Interviewer: A tryptophan lies among the helices that form this site on FliS, a flagellar secretion chaperone from Verrucomicrobiota.

The target sequence is: MPPRNPWESYRRIATQTAPPGQLVLMLYDGAIRALEQALRGFGSDDPATANATIHNGTQRAIEIIRELNYSLNMEKGGECAATLRRLYDYFERRLFESNLRKERTGIEEVLRHLNTLRDAWATMLMQQGGLVAAESVRPGAVAVSNA

The starting minibinder, 64 residues in three helices, is: KKKSAADYFKELVKAAKEGADPEKLIEILAKLFKAAANGDDDDEDEEENEEVFEMLIEAYLKEQ

Predicted complex (target, then binder):
């Protein structure tokens, strides 16, 4: 009746309830989108709009990264969770400093890192057969196919 | 060549203890995530990868 190993039980539960891996992917995508919007501020001709756009996008990304950080299970995640927390702390600090100084480089750096983690996480979930449409969650990826 | 998720986990622990910069840690994490997904070999690697995958998911299974 129950699965023969914890792996099979976990996959079945994740498919039938809120898929925690998919929630993480959505948070990555939200933070990425927020930073992309922040970066648009550097191209604005209006200084007030530029500063507001950079600030709002960066702050939203920081809030989302804090949710990722806070959601970590340090007891069950072991050194992986500890390392992720260190990285999220670094991302938050890097973004805060970049917004304070209006520096594009730090925002671009964190954006690259989030994309690397997001793509690897999505690949992992796709292999497990539990991720229905990771690429279809992001607007750019969906626009290619029909809308 | 064919590293298991457990191998990458050991690399992660070692790099973190050595104070590796974020770029290195992210690179190892990305490889770890992808290795945890590779579970179709006929070796013991499949079982180790599945254990690491469970740990990764549980790292984010905090109650709301």
């Amino acid at each position: 009746m129950p699965p023969r190993n914890p792996w099979e039980s976990y996959r079945r539960i994740a498919t039938q309830t809120a898929p925690p891996g998919q929630l993480v992917l959505m948070l990555y995508d939200g933070a990425i989108r927020a930073l992309e919007q922040a970066l648009r501020g550097f191209g604005s001709d209006d200084p007030a709009t530029a500063n507001a756009t950079i600030h709002n996008g960066t702050q939203r990304a920081i809030e989302i990264i804090r949710e990722l950080n806070y959601s970590l299970n340090m007891e069950k995640g072991g050194e992986c969770a500890a390392t992720l927390r260190r990285l999220y702390d670094y991302f938050e600090r890097r973004l805060f400093e970049s917004n304070l100084r209006k520096e594009r480089t730090g925002i671009e750096e964190v954006l690259r890192h989030l994309n690397t983690l997001r793509d690897a996480w999505a690949t992992m979930l796709m292999q497990q057969g539990g991720l229905v449409a990771a690429e279809s969650v992001r607007p750019g990826a969906v626009a290619v196919s029909n809308a | 060549k064919k590293k298991s998720a457990a191998d990458y986990f050991k690399e992660l622990v070692k790099a973190a203890k050595e104070g590796a910069d974020p770029e290195k840690l992210i690179e190892i994490l990305a490889k770890l995530f992808k290795a945890a997904a590779n579970g179709d070999d006929d070796d013991e690697d499949e079982e180790e990868n599945e254990e690491v995958f469970e740990m990764l998911i549980e790292a984010y299974l905090k109650e709301q």

What kind of evidence do we have?

Designer: Every structure and outcome here is a computed prediction, and none has been tested by experiment.

Interviewer: What does K34R, in the binder's second helix, do?

Designer: Predicted binding is essentially unchanged. Lysine rests against target A120 and T123. Arginine keeps the A120 contact and hydrogen bonds to T123, to no clear benefit, so the starting design remains the current lead.

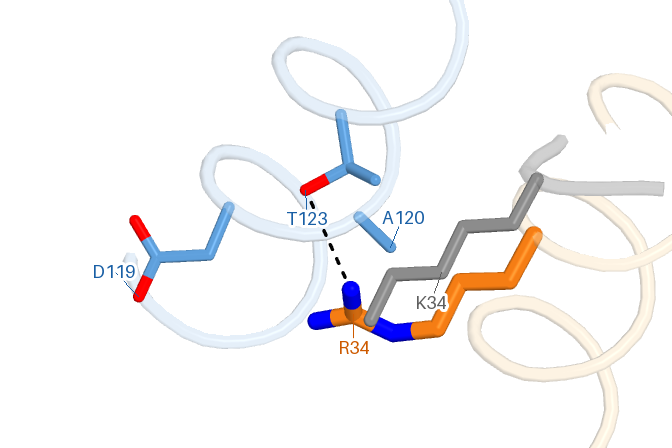
K34R is shown with the old side chain gray, the new one orange, and target D119, A120 and T123 blue. Dashes in these pictures mark polar contacts in a single prediction; a bond that most other predictions lack is treated as absent in the text.

Interviewer: And E50N, in the third helix?

Designer: It scores about level with the current lead. The side chain trades packing against target W7 for a hydrogen bond to Q128, apparently an even exchange. Glutamate stays.

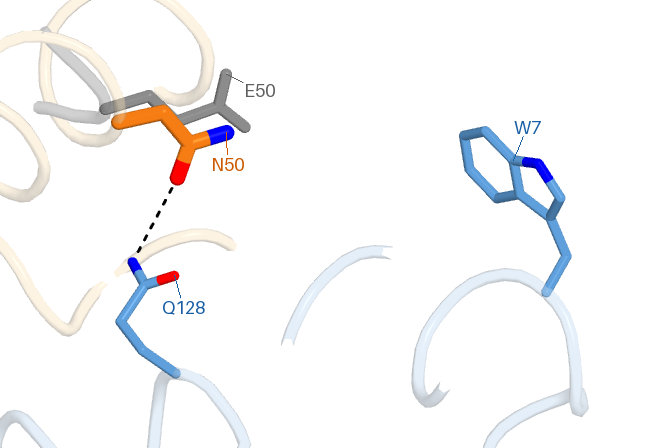
E50N is shown with target W7 and Q128.

Interviewer: What about L32E, in the second helix?

Designer: Predicted affinity falls sharply. Leucine only grazes target C80, and glutamate makes no lasting contact, so the interface hardly explains the loss. Perhaps the leucine supports the binder's own fold.

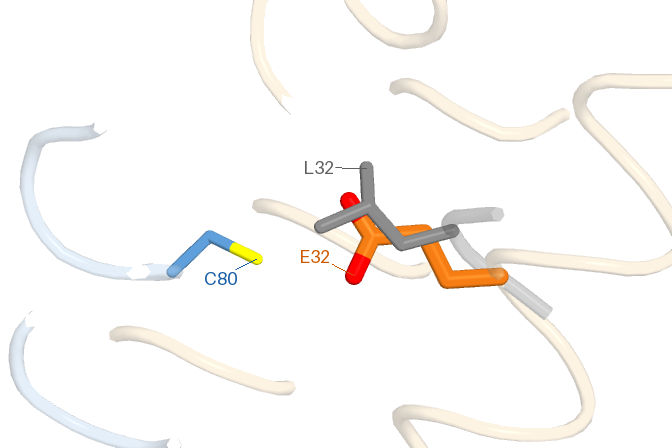
L32E is shown with target C80.

Interviewer: How does L56Y, in the third helix, fare?

Designer: This design is predicted to bind far more weakly. Leucine sits against target C80, while with tyrosine the binder cannot be placed reliably. The large ring and its hydroxyl may not fit there.

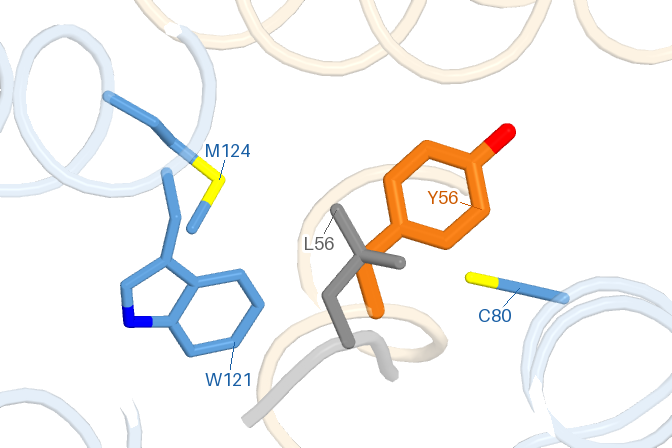
L56Y appears with target C80, W121 and M124.

Interviewer: Back at binder position 32, what does L32R do?

Designer: It scores far below the current lead. Leucine's light touch on target C80 gives way to an uncertain binding arrangement. Since both charges do badly, the position probably needs a nonpolar side chain.

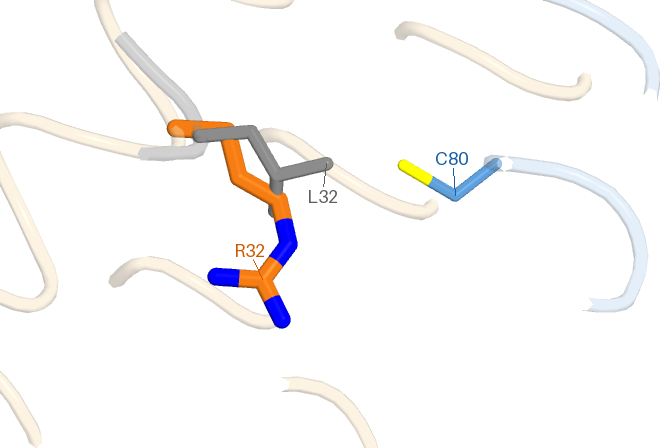
L32R appears with target C80.

Interviewer: And I26H, in the second helix?

Designer: Predicted binding is greatly reduced. Isoleucine nestles among target L87, F91, H113, T116 and L117, whereas histidine yields no dependable model of the complex. A flat, polar ring likely suits this largely hydrophobic pocket poorly.

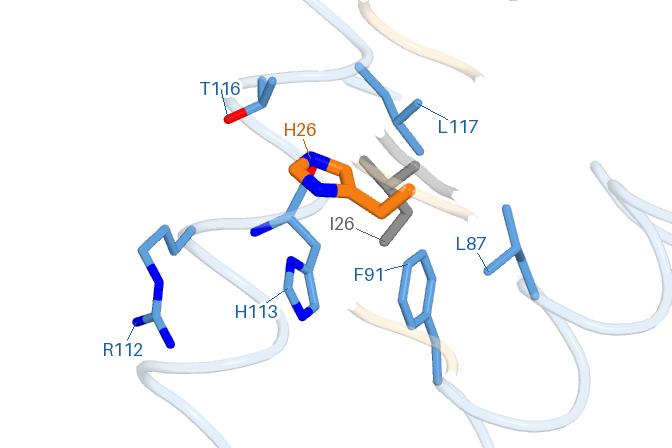
I26H is drawn with target L87, F91, H113, T116 and L117.

Interviewer: What happens with L56F?

Designer: It is predicted to weaken binding, though less than tyrosine does. Phenylalanine keeps leucine's contact with target C80 and also reaches L84 and W121, so touching more is no guarantee of a gain. Both rings may be the wrong shape for this space.

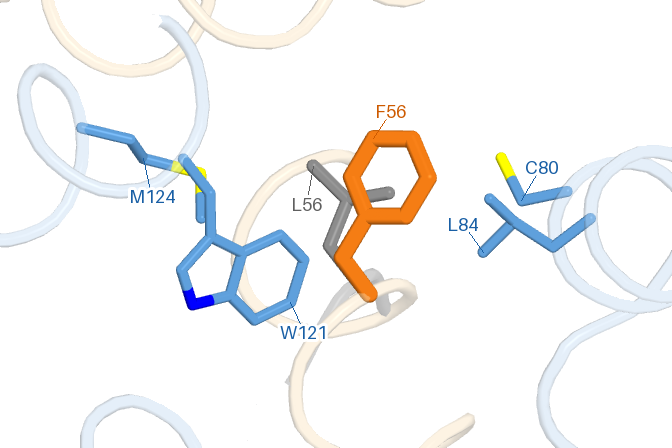
L56F is drawn with target C80, L84, W121 and M124.

Interviewer: How about L61I, at the end of the third helix?

Designer: Predicted affinity holds steady. Both isomers lean on target P20, which seems indifferent to where the side chain branches. The starting design is still the current lead.

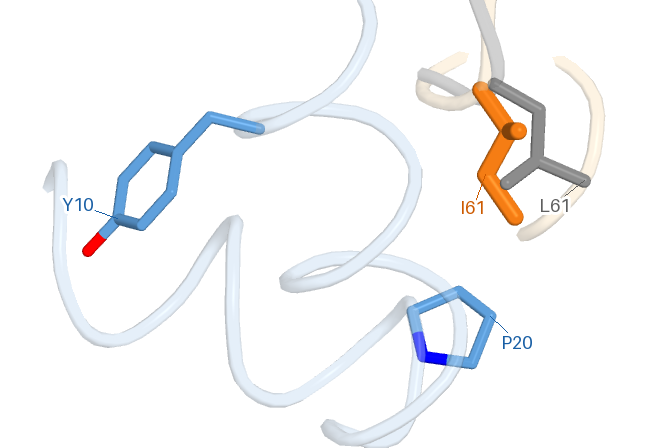
L61I is shown with target Y10 and P20.

Interviewer: What does A37S, in the second helix, do?

Designer: Predicted binding is improved, and this becomes the current lead. Serine lies against target M124 and Q127, just as alanine does. Elsewhere, the backbone of binder A36 gains a hydrogen bond to target Q128, and binder M55 and A59 meet target C80 and G77, respectively, while binder K34 loses its packing. A small resettling may be responsible, though that hydrogen bond also appears in designs that show no gain.

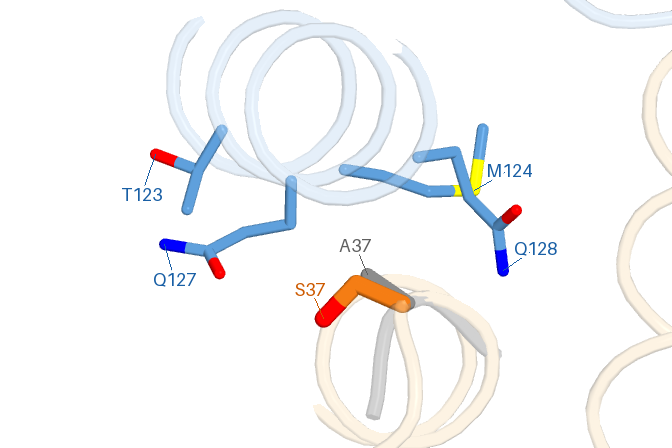
A37S is shown with target T123, M124, Q127 and Q128.

Interviewer: With that serine in place, what about M55E in the third helix?

Designer: Predicted affinity falls steeply, so methionine stays. It covers target G77 and C80, whereas glutamate finds no stable partner, and binder E58 and A59 lose contact with target K76 and G77. The charge seems to loosen the hold on this target loop.

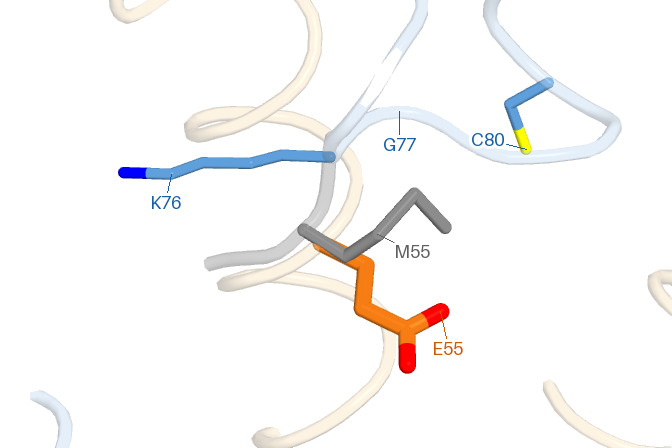
M55E appears with target K76, G77 and C80.

Interviewer: And F53Y, in the same helix?

Designer: It scores about the same as the current lead and is not kept. Either ring lies against target M124 and Q128, and the added hydroxyl picks up no hydrogen bond to the target.

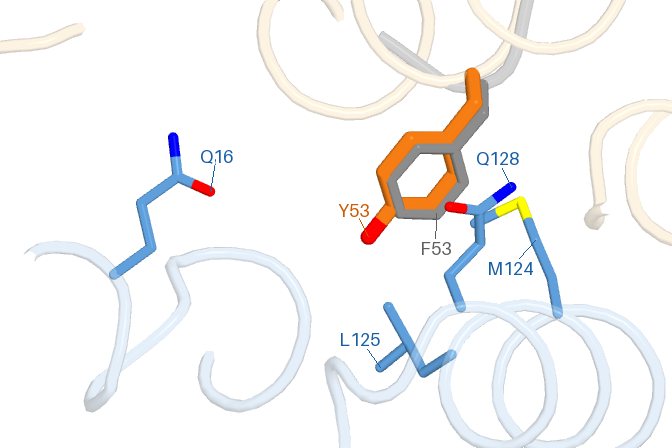
F53Y appears with target Q16, M124, L125 and Q128.

Interviewer: How does F33M, in the second helix, fare?

Designer: This design is predicted to bind more tightly and becomes the current lead. Methionine touches the same target residues as phenylalanine: A120, W121 and M124. Its flexible chain may let the neighbouring helix settle better, since binder L56 now reaches target M124 and binder A59 reaches target C80, although binder L61 loses some packing.

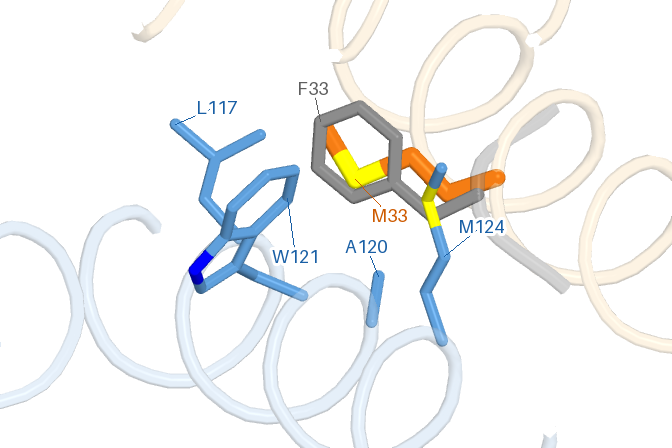
F33M is drawn with target L117, A120, W121 and M124.

Interviewer: What happens with Y60Q, in the third helix?

Designer: Predicted affinity rises, so the change joins A37S and F33M in the current lead. Tyrosine contacts target V24, Y28, L84 and W121, with a hydrogen bond to Y28. Glutamine keeps V24 and W121, adds packing against target L72 and Y88, and hydrogen bonds to target S71, Y88 and the backbone of L68. An amide can both donate and accept hydrogen bonds, which plausibly suits the polar groups lining this otherwise oily pocket.

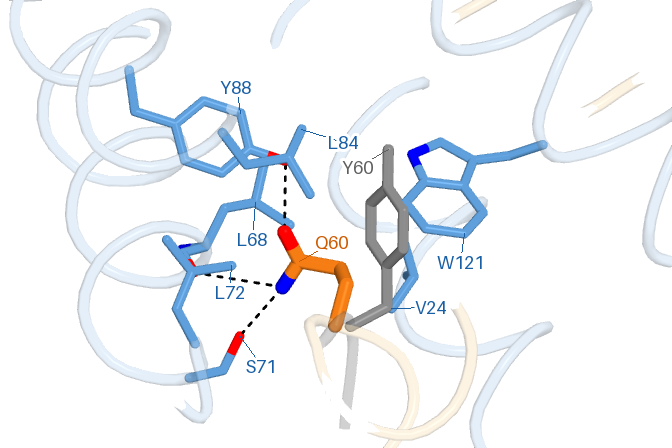
Y60Q is drawn with target V24, L68, S71, L72, L84, Y88 and W121.

Interviewer: What about E23A, early in the second helix?

Designer: Predicted binding barely moves, and glutamate is retained. It forms a salt bridge with target R112 and packs against H113, while alanine only brushes H113. The salt bridge evidently adds little, perhaps because water competes for both charges.

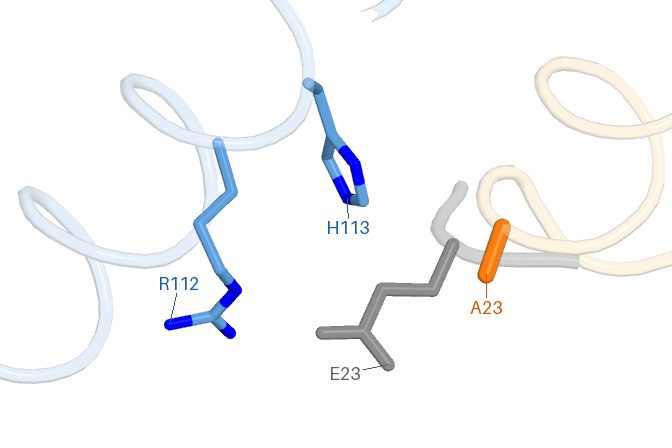
E23A is shown with target R112 and H113.

Interviewer: What does M55E do now that the binder carries M33 and Q60?

Designer: It again scores below the current lead, though less severely. This time glutamate preserves methionine's contacts with target G77, G78 and C80 and hydrogen bonds to the backbone of target E79 and C80. Those bonds may not repay the cost of stripping water from a charge, and methionine stays.

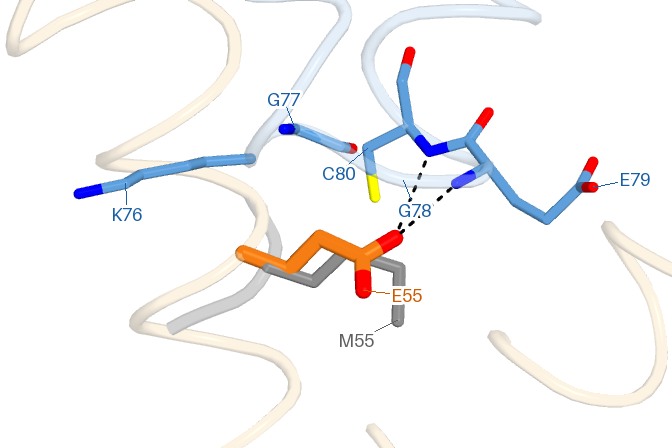
M55E is shown with target K76, G77, G78, E79 and C80.

Interviewer: And K17R, in the first helix?

Designer: Predicted affinity is about the same, so lysine remains. Neither side chain makes a persistent contact with the target, and the charge is conserved.

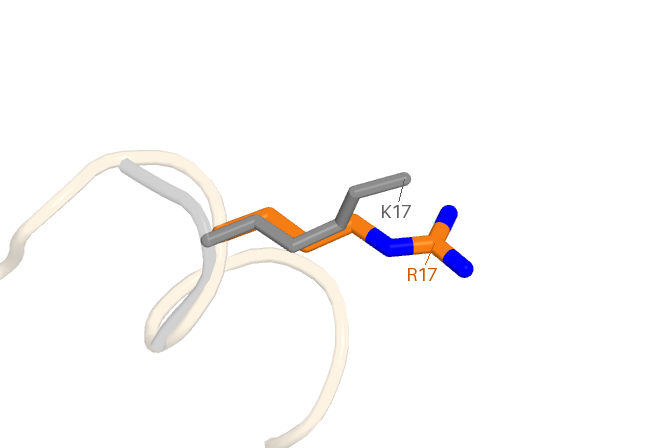
K17R is shown with the old binder laid onto the new pose and no target residue near enough to draw.

Interviewer: How about E63N, in the binder's tail?

Designer: Predicted binding is effectively unchanged, and the current lead stands. Glutamate rests on target P20, while asparagine only skims it, suggesting that this contact matters little.

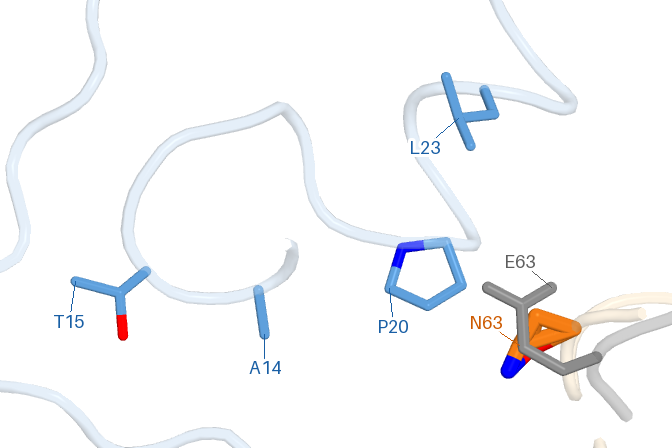
E63N appears with target A14, T15, P20 and L23.

Interviewer: Which design comes out best overall?

Designer: The one carrying A37S, F33M and Y60Q. It is predicted to bind far more tightly than the start, and its interface is modelled with confidence.

Its sequence is: KKKSAADYFKELVKAAKEGADPEKLIEILAKLMKAASNGDDDDEDEEENEEVFEMLIEAQLKEQ

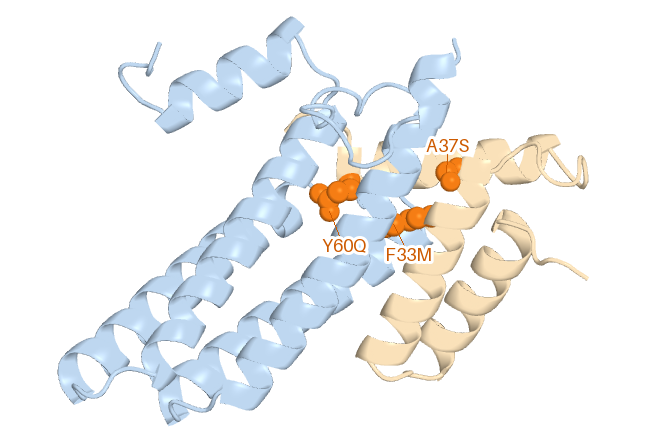
The final complex has the target pale blue and the binder pale orange, with the side chains from F33M, A37S and Y60Q as orange spheres.

Interviewer: So what does this target want from a binder?

Designer: The predictions favor nonpolar, non-aromatic side chains at the heart of the interface: binder I26 in the pocket around target L87 and F91, binder M33 against target W121 and M124, and binder M55 and L56 around target C80. They favor neutral polar groups in particular places, with glutamine at binder position 60 to bond with target L68, S71 and Y88, and a small serine at binder position 37 beside target M124 and Q127.

They disfavor charge at binder position 32, even though it scarcely meets the target, along with glutamate at 55, histidine at 26 and aromatic rings at 56. The changes tried at binder positions 17, 23, 34, 50, 53, 61 and 63 make little difference. Throughout, predicted binding seems to depend more on how well a side chain suits its surroundings than on how many contacts it makes.